Mutating an antibody Fv against a PTS EIIB type-2 domain

The binder covers a patch where the target's first strand, a loop following a helix, and its C-terminal helix come together. The target is a PTS EIIB type-2 domain-containing protein from Bacillota. All structures and binding outcomes here come from computer prediction, not measurement.

Target sequence: MKIACVCAMGLGSSLILRMTVETALKQLHMKDVEVEVVDTSTARGSQADIIVSSHSFCEQLSDMGVAMIEVVNYTDANYIKEQLQKILFAQ

Starting design: VH: EVQLQQSGAELVKPGASVKLSCTASGFTFDDYLIHWVKQRPEKGLEWIGRIAADDGDTKYDPKFQDKATITADTSSNTAYLQLSSLTSEDTAVYYCAGEDETPMGYWGQGTTLTVSS VL: DIQMTQSPASLSASVGETVTITCRASGNLFNFVAWYQQKQGKSPQLLVYNAKKLGDGVPSRFSGSGSGTQYSLKINSLQPEDFGSYYCQHDLGVLSTFGGGTKLEIK

This is the structural model for those sequences.
Amino acid sequence: MKIACVCAMGLGSSLILRMTVETALKQLHMKDVEVEVVDTSTARGSQADIIVSSHSFCEQLSDMGVAMIEVVNYTDANYIKEQLQKILFAQ
Amino acid sequence: EVQLQQSGAELVKPGASVKLSCTASGFTFDDYLIHWVKQRPEKGLEWIGRIAADDGDTKYDPKFQDKATITADTSSNTAYLQLSSLTSEDTAVYYCAGEDETPMGYWGQGTTLTVSS
Amino acid sequence: DIQMTQSPASLSASVGETVTITCRASGNLFNFVAWYQQKQGKSPQLLVYNAKKLGDGVPSRFSGSGSGTQYSLKINSLQPEDFGSYYCQHDLGVLSTFGGGTKLEIK
């Protein structure tokens, strides 16, 4: 499984979002998940299963047909964990 | 060499409880999961639940939430499956399985539980 | 809950044939699918994980494929030691479910 973090901000904020996603995955005891930070054009070619980003980038990428986690607080690992569980266990 | 050694066969009466054990050797308990799996005679595999050795986190299939309790003792590298209020439906072989970087790559030999009046 | 439907329930084939076993899910499994072999009277053994990755020591005649809600195990050039039962499993680290199994019998 591949998760793409799409971030418009500088390198520091993209590392924060990646770390937050990795924290959420660790709390779920999920292994063998690739997490990468990409721009919007790379995200379209990445074959990501899940996109984690701001509202603006999730809107720009909405035509991809890929599951989206829209984040406001880039440090909120509990929110990302909850959204991952919804996507993975959604009926 | 990684090994999972399970406790011996159990013959118990309906209504009793039993505690099955699974001892790991050849790897550390850090960052792996111990799963428990039920197999009734001539039936398929049923996942009961698992425990994370590093933080003690447990997850259960809802069917087993009121039947099974999974614990671990990290000092002895041993996981336990306790089954309560036993009925004939609990007669089965119970496997433990270890997950490290690969899901359930290591399996114990199984413990036969027979619930009989 | 994600339901797993494994087919066929039983299968007969000759040595040297190629067989395919299929697992369908009620929701996307994101390639978190494993395949196990269980010979009579023995513990299960991991064959394939993450849909396509071979377990350690598993012969290359076994292969996994699929994505989304449908996954398959293929056995090329069937050998006498390959008969037994086969199970698919989704395993997300939080919850897990096995398929109903496929009994493979050698003609």
């Amino acid at each position: 499984m591949k998760i793409a973090c799409v971030c418009a901000m500088g390198l520091g904020s993209s590392l924060i979002l990646r770390m937050t996603v990795e924290t959420a995955l660790k709390q779920l005891h999920m292994k063998d998940v690739e997490v990468e930070v990409v721009d919007t054009s790379t995200a379209r070619g990445s074959q990501a299963d899940i996109i984690v980003s701001s509202h603006s980038f999730c809107e720009q990428l909405s035509d991809m047909g890929v599951a989206m986690i829209e984040v406001v607080n880039y440090t909120d690992a509990n929110y990302i964990k909850e959204q991952l569980q919804k996507i993975l266990f959604a009926q | 060499e990684v090994q999972l050694q399970q406790s011996g066969a159990e013959l118990v009466k309906p209504g009793a409880s039993v505690k099955l054990s699974c001892t790991a050797s050849g790897f550390t308990f850090d960052d792996y999961l111990i799963h428990w799996v039920k197999q009734r005679p001539e039936k398929g595999l049923e996942w009961i639940g698992r425990i994370a050795a590093d933080d003690g986190d447990t997850k259960y299939d809802p069917k087993f939430q009121d039947k099974a309790t999974i614990t671990a003792d990290t000092s002895s590298n041993t996981a336990y499956l306790q089954l309560s209020s036993l009925t004939s439906e609990d007669t089965a072989v119970y496997y433990c399985a270890g997950e490290d970087e690969t899901p359930m790559g290591y399996w114990g030999q199984g413990t036969t539980l027979t619930v009989s009046s | 809950d994600i339901q797993m439907t494994q087919s066929p329930a039983s299968l007969s084939a000759s040595v040297g044939e190629t067989v395919t076993i299929t697992c369908r899910a009620s929701g996307n499994l994101f390639n978190f699918v494993a395949w196990y072999q269980q010979k009579q009277g023995k513990s299960p053994q991991l064959l394939v994980y993450n849909a396509k990755k071979l377990g350690d020591g598993v012969p290359s005649r076994f292969s996994g494929s699929g994505s989304g809600t449908q996954y398959s195990l293929k056995i090329n050039s069937l050998q006498p030691e390959d008969f037994g039962s086969y199970y698919c499993q989704h395993d997300l680290g939080v919850l897990s479910t096995f398929g109903g199994g496929t009994k493979l019998e050698i003609k």

Numbering is sequential along each chain. Binder residues are marked heavy or light, and unmarked ones belong to the target. At the outset, the heavy chain meets loop residues His29 and Lys31. The light chain meets Asp32 and a largely hydrophobic surface including Met1, Leu28, Met30, Ile87, Leu88 and Phe89. Each trial is compared with the reference, the best design so far, and its mutations carry forward only if it does better.

Trial 1 puts isoleucine in place of heavy Leu33 and serine in place of light Phe30, leaving the predicted hold on the target far looser. Heavy Leu33 rests on His29, while light Phe30, in CDR-L1, lies across Met1, Asp49, Ile87 and Leu88. The variant cannot be placed reliably, but losing that broad ring is the likelier cause.

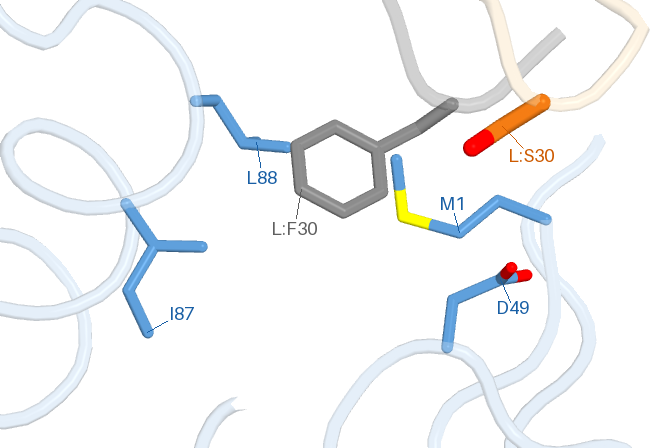
Serine in place of light Phe30 near Met1, Asp49, Ile87 and Leu88, with the old side chain gray, the new one orange and target residues blue. In every panel, a dashed line is a polar contact in that particular model; the description keeps to bonds found in a majority of the models.

When trial 2 introduces leucine in place of heavy Asp100 and isoleucine in place of light Leu95, predicted binding is essentially unchanged. The CDR-H3 hydrogen bond to Lys31 uses the binder's backbone and survives the new side chain. Light Ile95 covers Phe89 as leucine does.

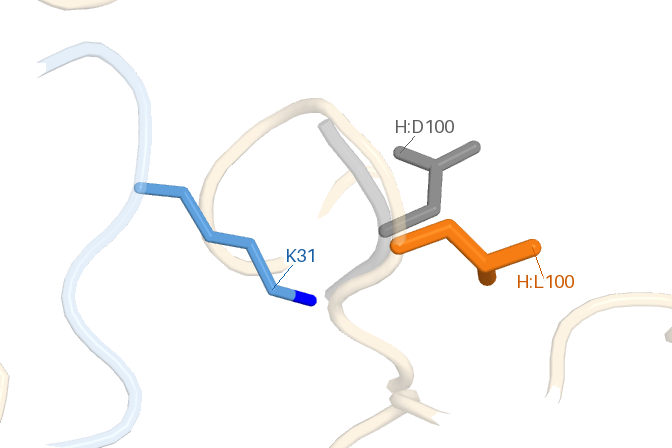
Leucine in place of heavy Asp100, with Lys31.

Once trial 3 puts asparagine in place of heavy Asp100 and glycine in place of light Asn50, the binder is expected to grip about as tightly as the reference. The backbone bond to Lys31 again persists. Glycine gives up the CDR-L2 asparagine's hydrogen bond and packing with Asp32, which therefore seem dispensable.

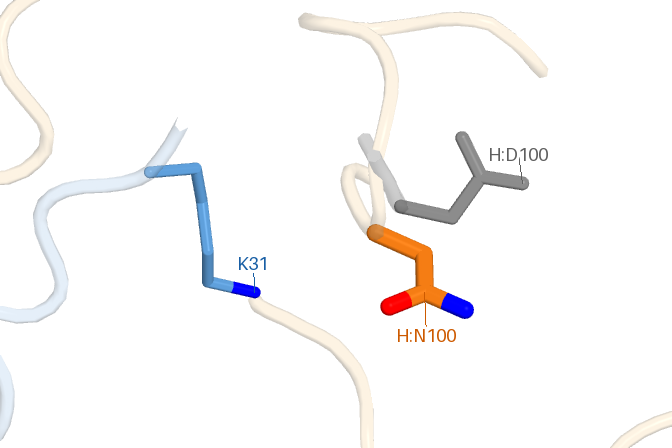
Asparagine in place of heavy Asp100, with Lys31.

With glutamate in place of heavy Asp54 and alanine in place of light Gly55, the trial 4 binder should bind about as avidly as the reference. The longer acid trades a glancing contact with His29 for one with Lys26, and light position 55 stays clear of the target.

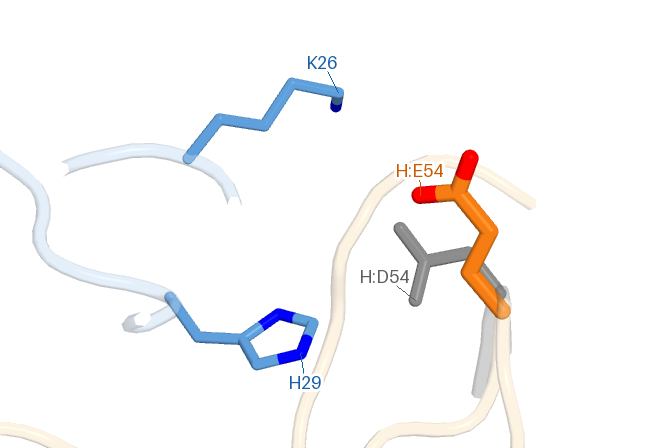
Glutamate in place of heavy Asp54, with Lys26 and His29.

Trial 5, with asparagine in place of light Phe30 and methionine in place of light Leu92, is predicted to compromise binding severely. Both original side chains lean on Leu88, and the variant has no dependable bound structure. A small polar amide probably cannot replace the ring, though methionine may share the blame.

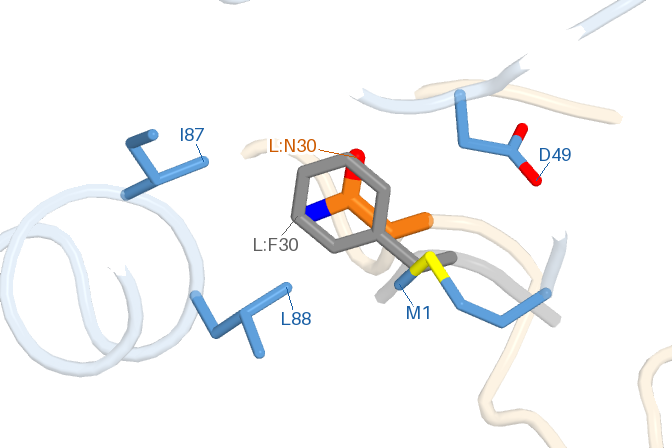
Asparagine in place of light Phe30, with Met1, Asp49, Ile87 and Leu88.

With isoleucine in place of heavy Leu33 and alanine in place of light Gly93, the trial 6 binder is modelled to bind about as before. Isoleucine keeps the His29 contact, which points to the serine as the problem in trial 1. In CDR-L3, glycine only brushes Leu28 and His29, whereas alanine settles against Leu28 and Met30 without evident benefit.

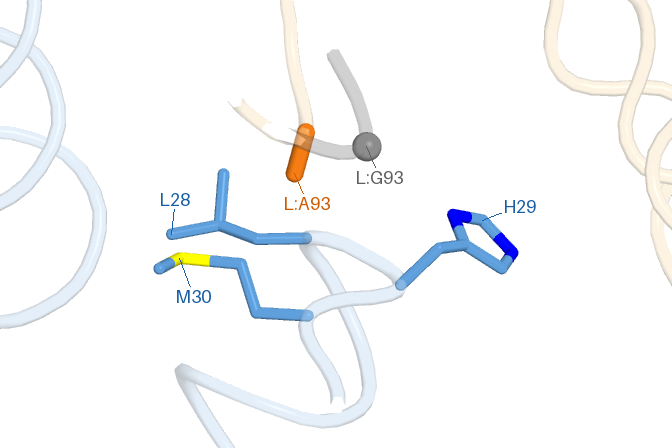
Alanine in place of light Gly93, with Leu28, His29 and Met30.

Serine in place of heavy Tyr32 and threonine in place of heavy Asp55, in trial 7, leave the predicted hold looser. The tyrosine grazes Lys31, and the CDR-H2 aspartate hydrogen-bonds to His29. The variant's position is uncertain, so contacts cannot say which change matters.

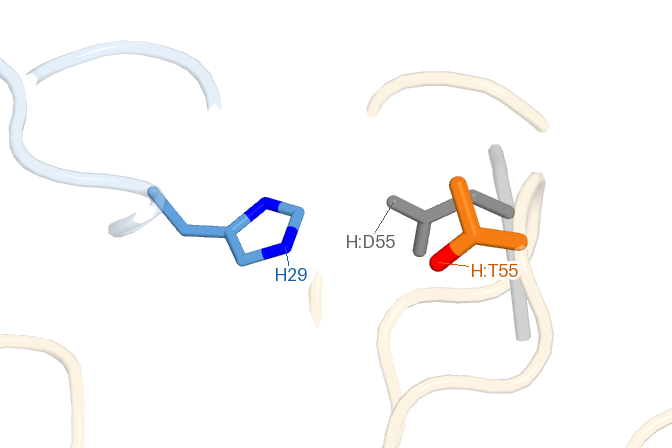
Threonine in place of heavy Asp55, with His29.

When trial 8 introduces histidine in place of heavy Leu33 and aspartate in place of light Asn28, computed binding weakens. No trustworthy arrangement emerges. Light Asn28 has no lasting target contact, so I suspect the polar ring fits against His29 less well than leucine or isoleucine.

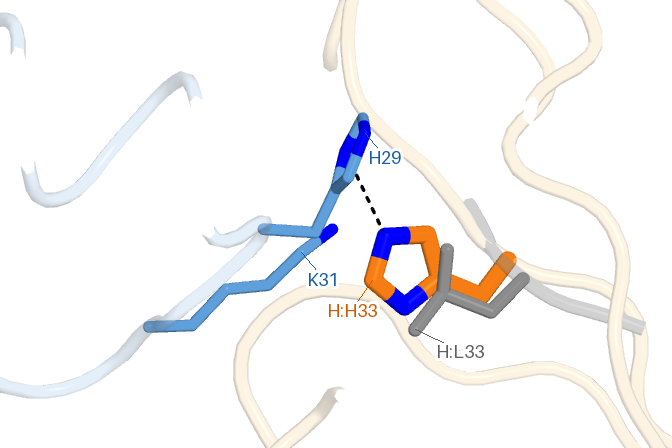
Histidine in place of heavy Leu33, with His29 and Lys31.

Once trial 9 puts serine in place of heavy Asp57 and tyrosine in place of light Phe30, the predicted grip is about that of the reference. Tyrosine retains the contacts with Met1, Asp49, Ile87 and Leu88, supporting the idea that the ring is what counts. Heavy position 57 still skims His29, and heavy Asp54 gains a hydrogen bond to that histidine.

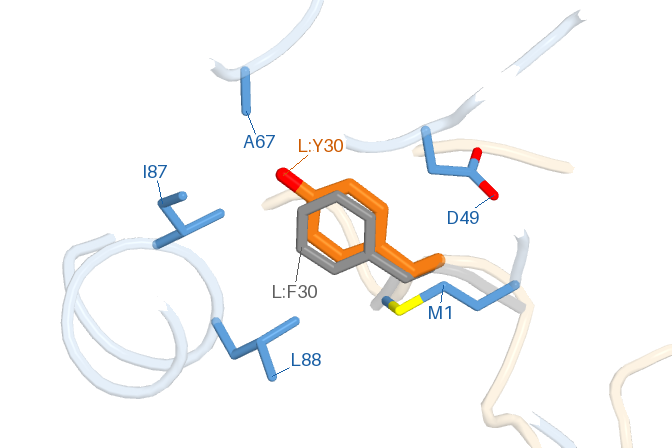
Tyrosine in place of light Phe30, with Met1, Asp49, Ile87 and Leu88.

With serine in place of heavy Asp55 and threonine in place of light Gly93, the trial 10 binder is expected to bind about as avidly as the reference. Serine lets go of His29, and heavy Asp31 loses its backbone bond to Lys31. Threonine may compensate by hydrogen-bonding to the Leu28 backbone and resting on His29. Losing the heavy Asp55 bond is thus not always costly.

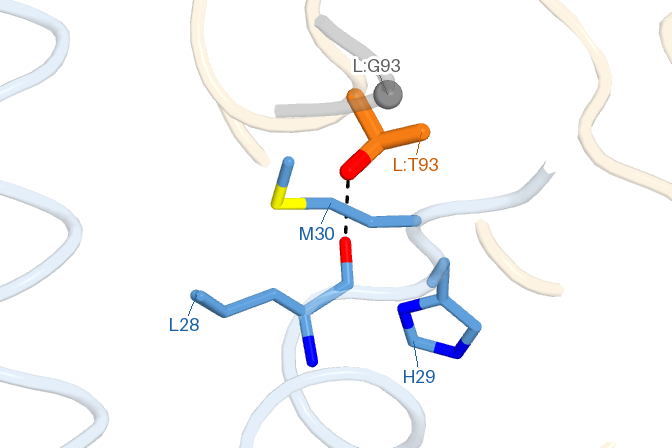
Threonine in place of light Gly93, with Leu28, His29 and Met30.

Trial 11, with asparagine in place of heavy Asp57 and serine in place of heavy Glu99, would probably leave binding much the same. Heavy position 57 stays at the fringe of His29, and serine drops glutamate's faint contact with Lys31. Heavy Asp31 gains a salt bridge to Lys31 and heavy Asp54 a hydrogen bond to His29, perhaps too exposed to water to add much.

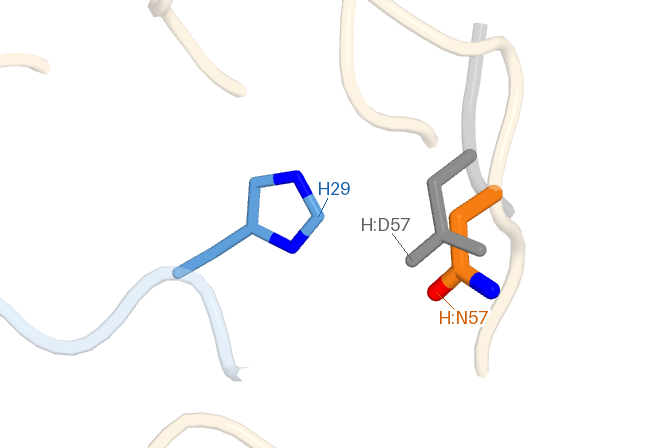
Asparagine in place of heavy Asp57, with His29.

With aspartate in place of light Asn50 and tyrosine in place of light Leu92, the trial 12 binder is modelled to bind more loosely. Its placement is unresolved. The new acid could repel Asp32, and tyrosine could be too bulky where leucine meets Leu88.

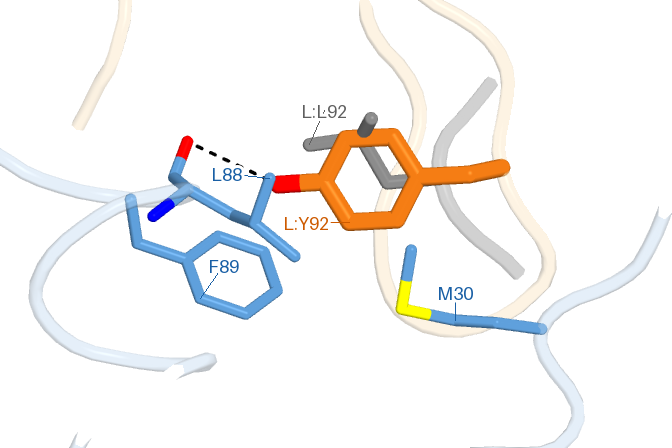
Tyrosine in place of light Leu92, with Met30, Leu88 and Phe89.

Proline in place of heavy Asp54 and asparagine in place of light Gly93, in trial 13, leave the predicted hold looser. Both original residues have only marginal contacts around His29, and the variant does not dock convincingly. Proline may distort CDR-H2, or asparagine may fit worse than alanine and threonine do.

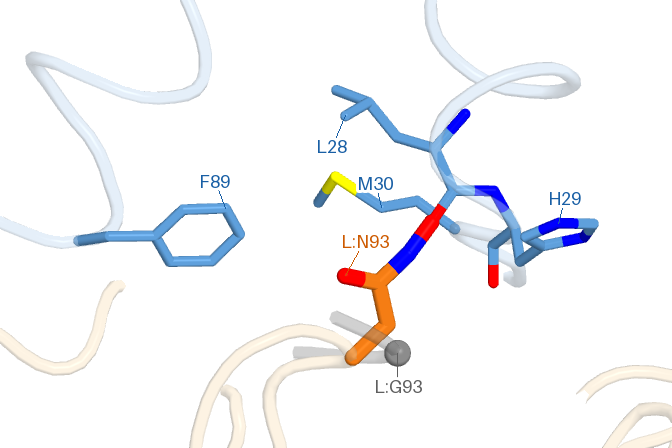
Asparagine in place of light Gly93, with Leu28, His29, Met30 and Phe89.

When trial 14 introduces glutamate in place of light Asn28 and threonine in place of light Leu92, predicted binding improves greatly. Glutamate just reaches Leu88, and threonine sits on Phe89, whereas leucine sits on Leu88. Light Ile2 and light His90 also gain Phe89, and light Phe32 gains Leu88. The hydrogen bonds from heavy Asp31 to Lys31 and light Asn50 to Asp32 disappear. The shorter side chain may let the light chain settle closer to the C-terminal helix, though neither mutation is tested alone. This pair becomes the reference.

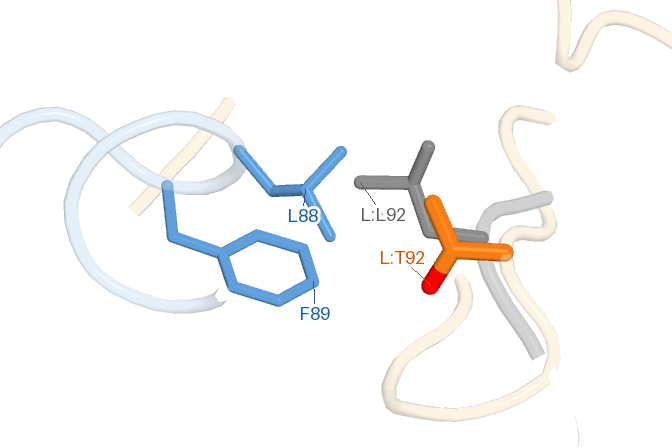
Threonine in place of light Leu92, with Leu88 and Phe89.

Once trial 15 adds glycine in place of heavy Ala52 and isoleucine in place of heavy Thr58, the binder is expected to grip more tightly than the new reference. Glycine retains only a trace of alanine's contact with His29, and heavy position 58 stays off the target. Light Thr92 picks up Leu88, while light Ile2 loses Phe89. The local contacts do not explain the gain, although CDR-H2 may shift subtly. Both mutations are kept.

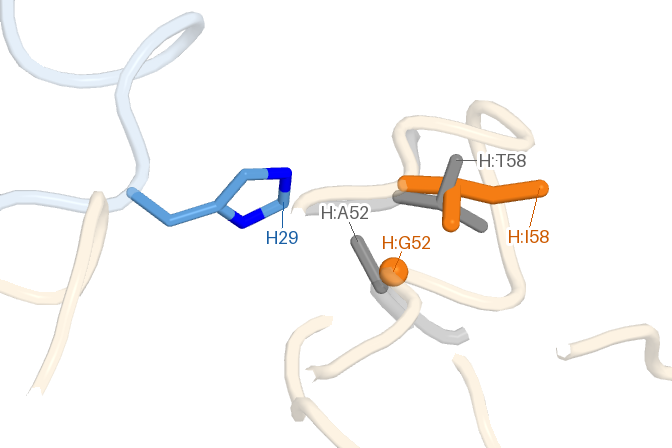
Glycine in place of heavy Ala52 and isoleucine in place of heavy Thr58, with His29.

The best design combines light Glu28, light Thr92, heavy Gly52 and heavy Ile58. It is predicted to bind far better than the start, with a confidently modelled interface.

Final design: VH: EVQLQQSGAELVKPGASVKLSCTASGFTFDDYLIHWVKQRPEKGLEWIGRIGADDGDIKYDPKFQDKATITADTSSNTAYLQLSSLTSEDTAVYYCAGEDETPMGYWGQGTTLTVSS VL: DIQMTQSPASLSASVGETVTITCRASGELFNFVAWYQQKQGKSPQLLVYNAKKLGDGVPSRFSGSGSGTQYSLKINSLQPEDFGSYYCQHDTGVLSTFGGGTKLEIK

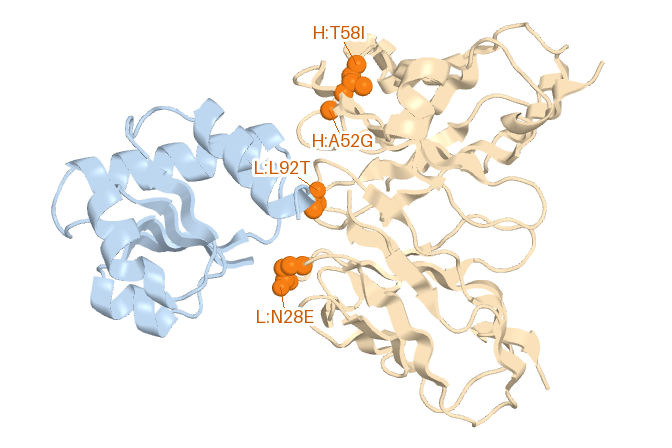
The final complex, with the target pale blue, the binder pale orange and side chains that differ from the start as orange spheres.

The predictions favor close light-chain packing around Leu88 and Phe89. That means an aromatic ring at light 30, a compact residue such as threonine at light 92, and leucine or isoleucine at light 95. Light Phe32 and light Val94, never varied, extend the hydrophobic cover toward Met1, Leu28 and Met30.

On the loop, the predictions favor an aliphatic side chain at heavy 33 against His29, and the best design has glycine at heavy 52. It also pairs heavy Asp55 with His29, heavy Glu99 with Lys31 and light Lys53 with Asp32, although extra polar bonds bring no clear gain. Heavy 100 bonds through its backbone and tolerates varied side chains.

Above all, the predictions argue against small polar residues at light 30. More tentatively, since each is tested only in a pair, they disfavor histidine at heavy 33, proline at heavy 54, an acid at light 50 and bulk at light 92.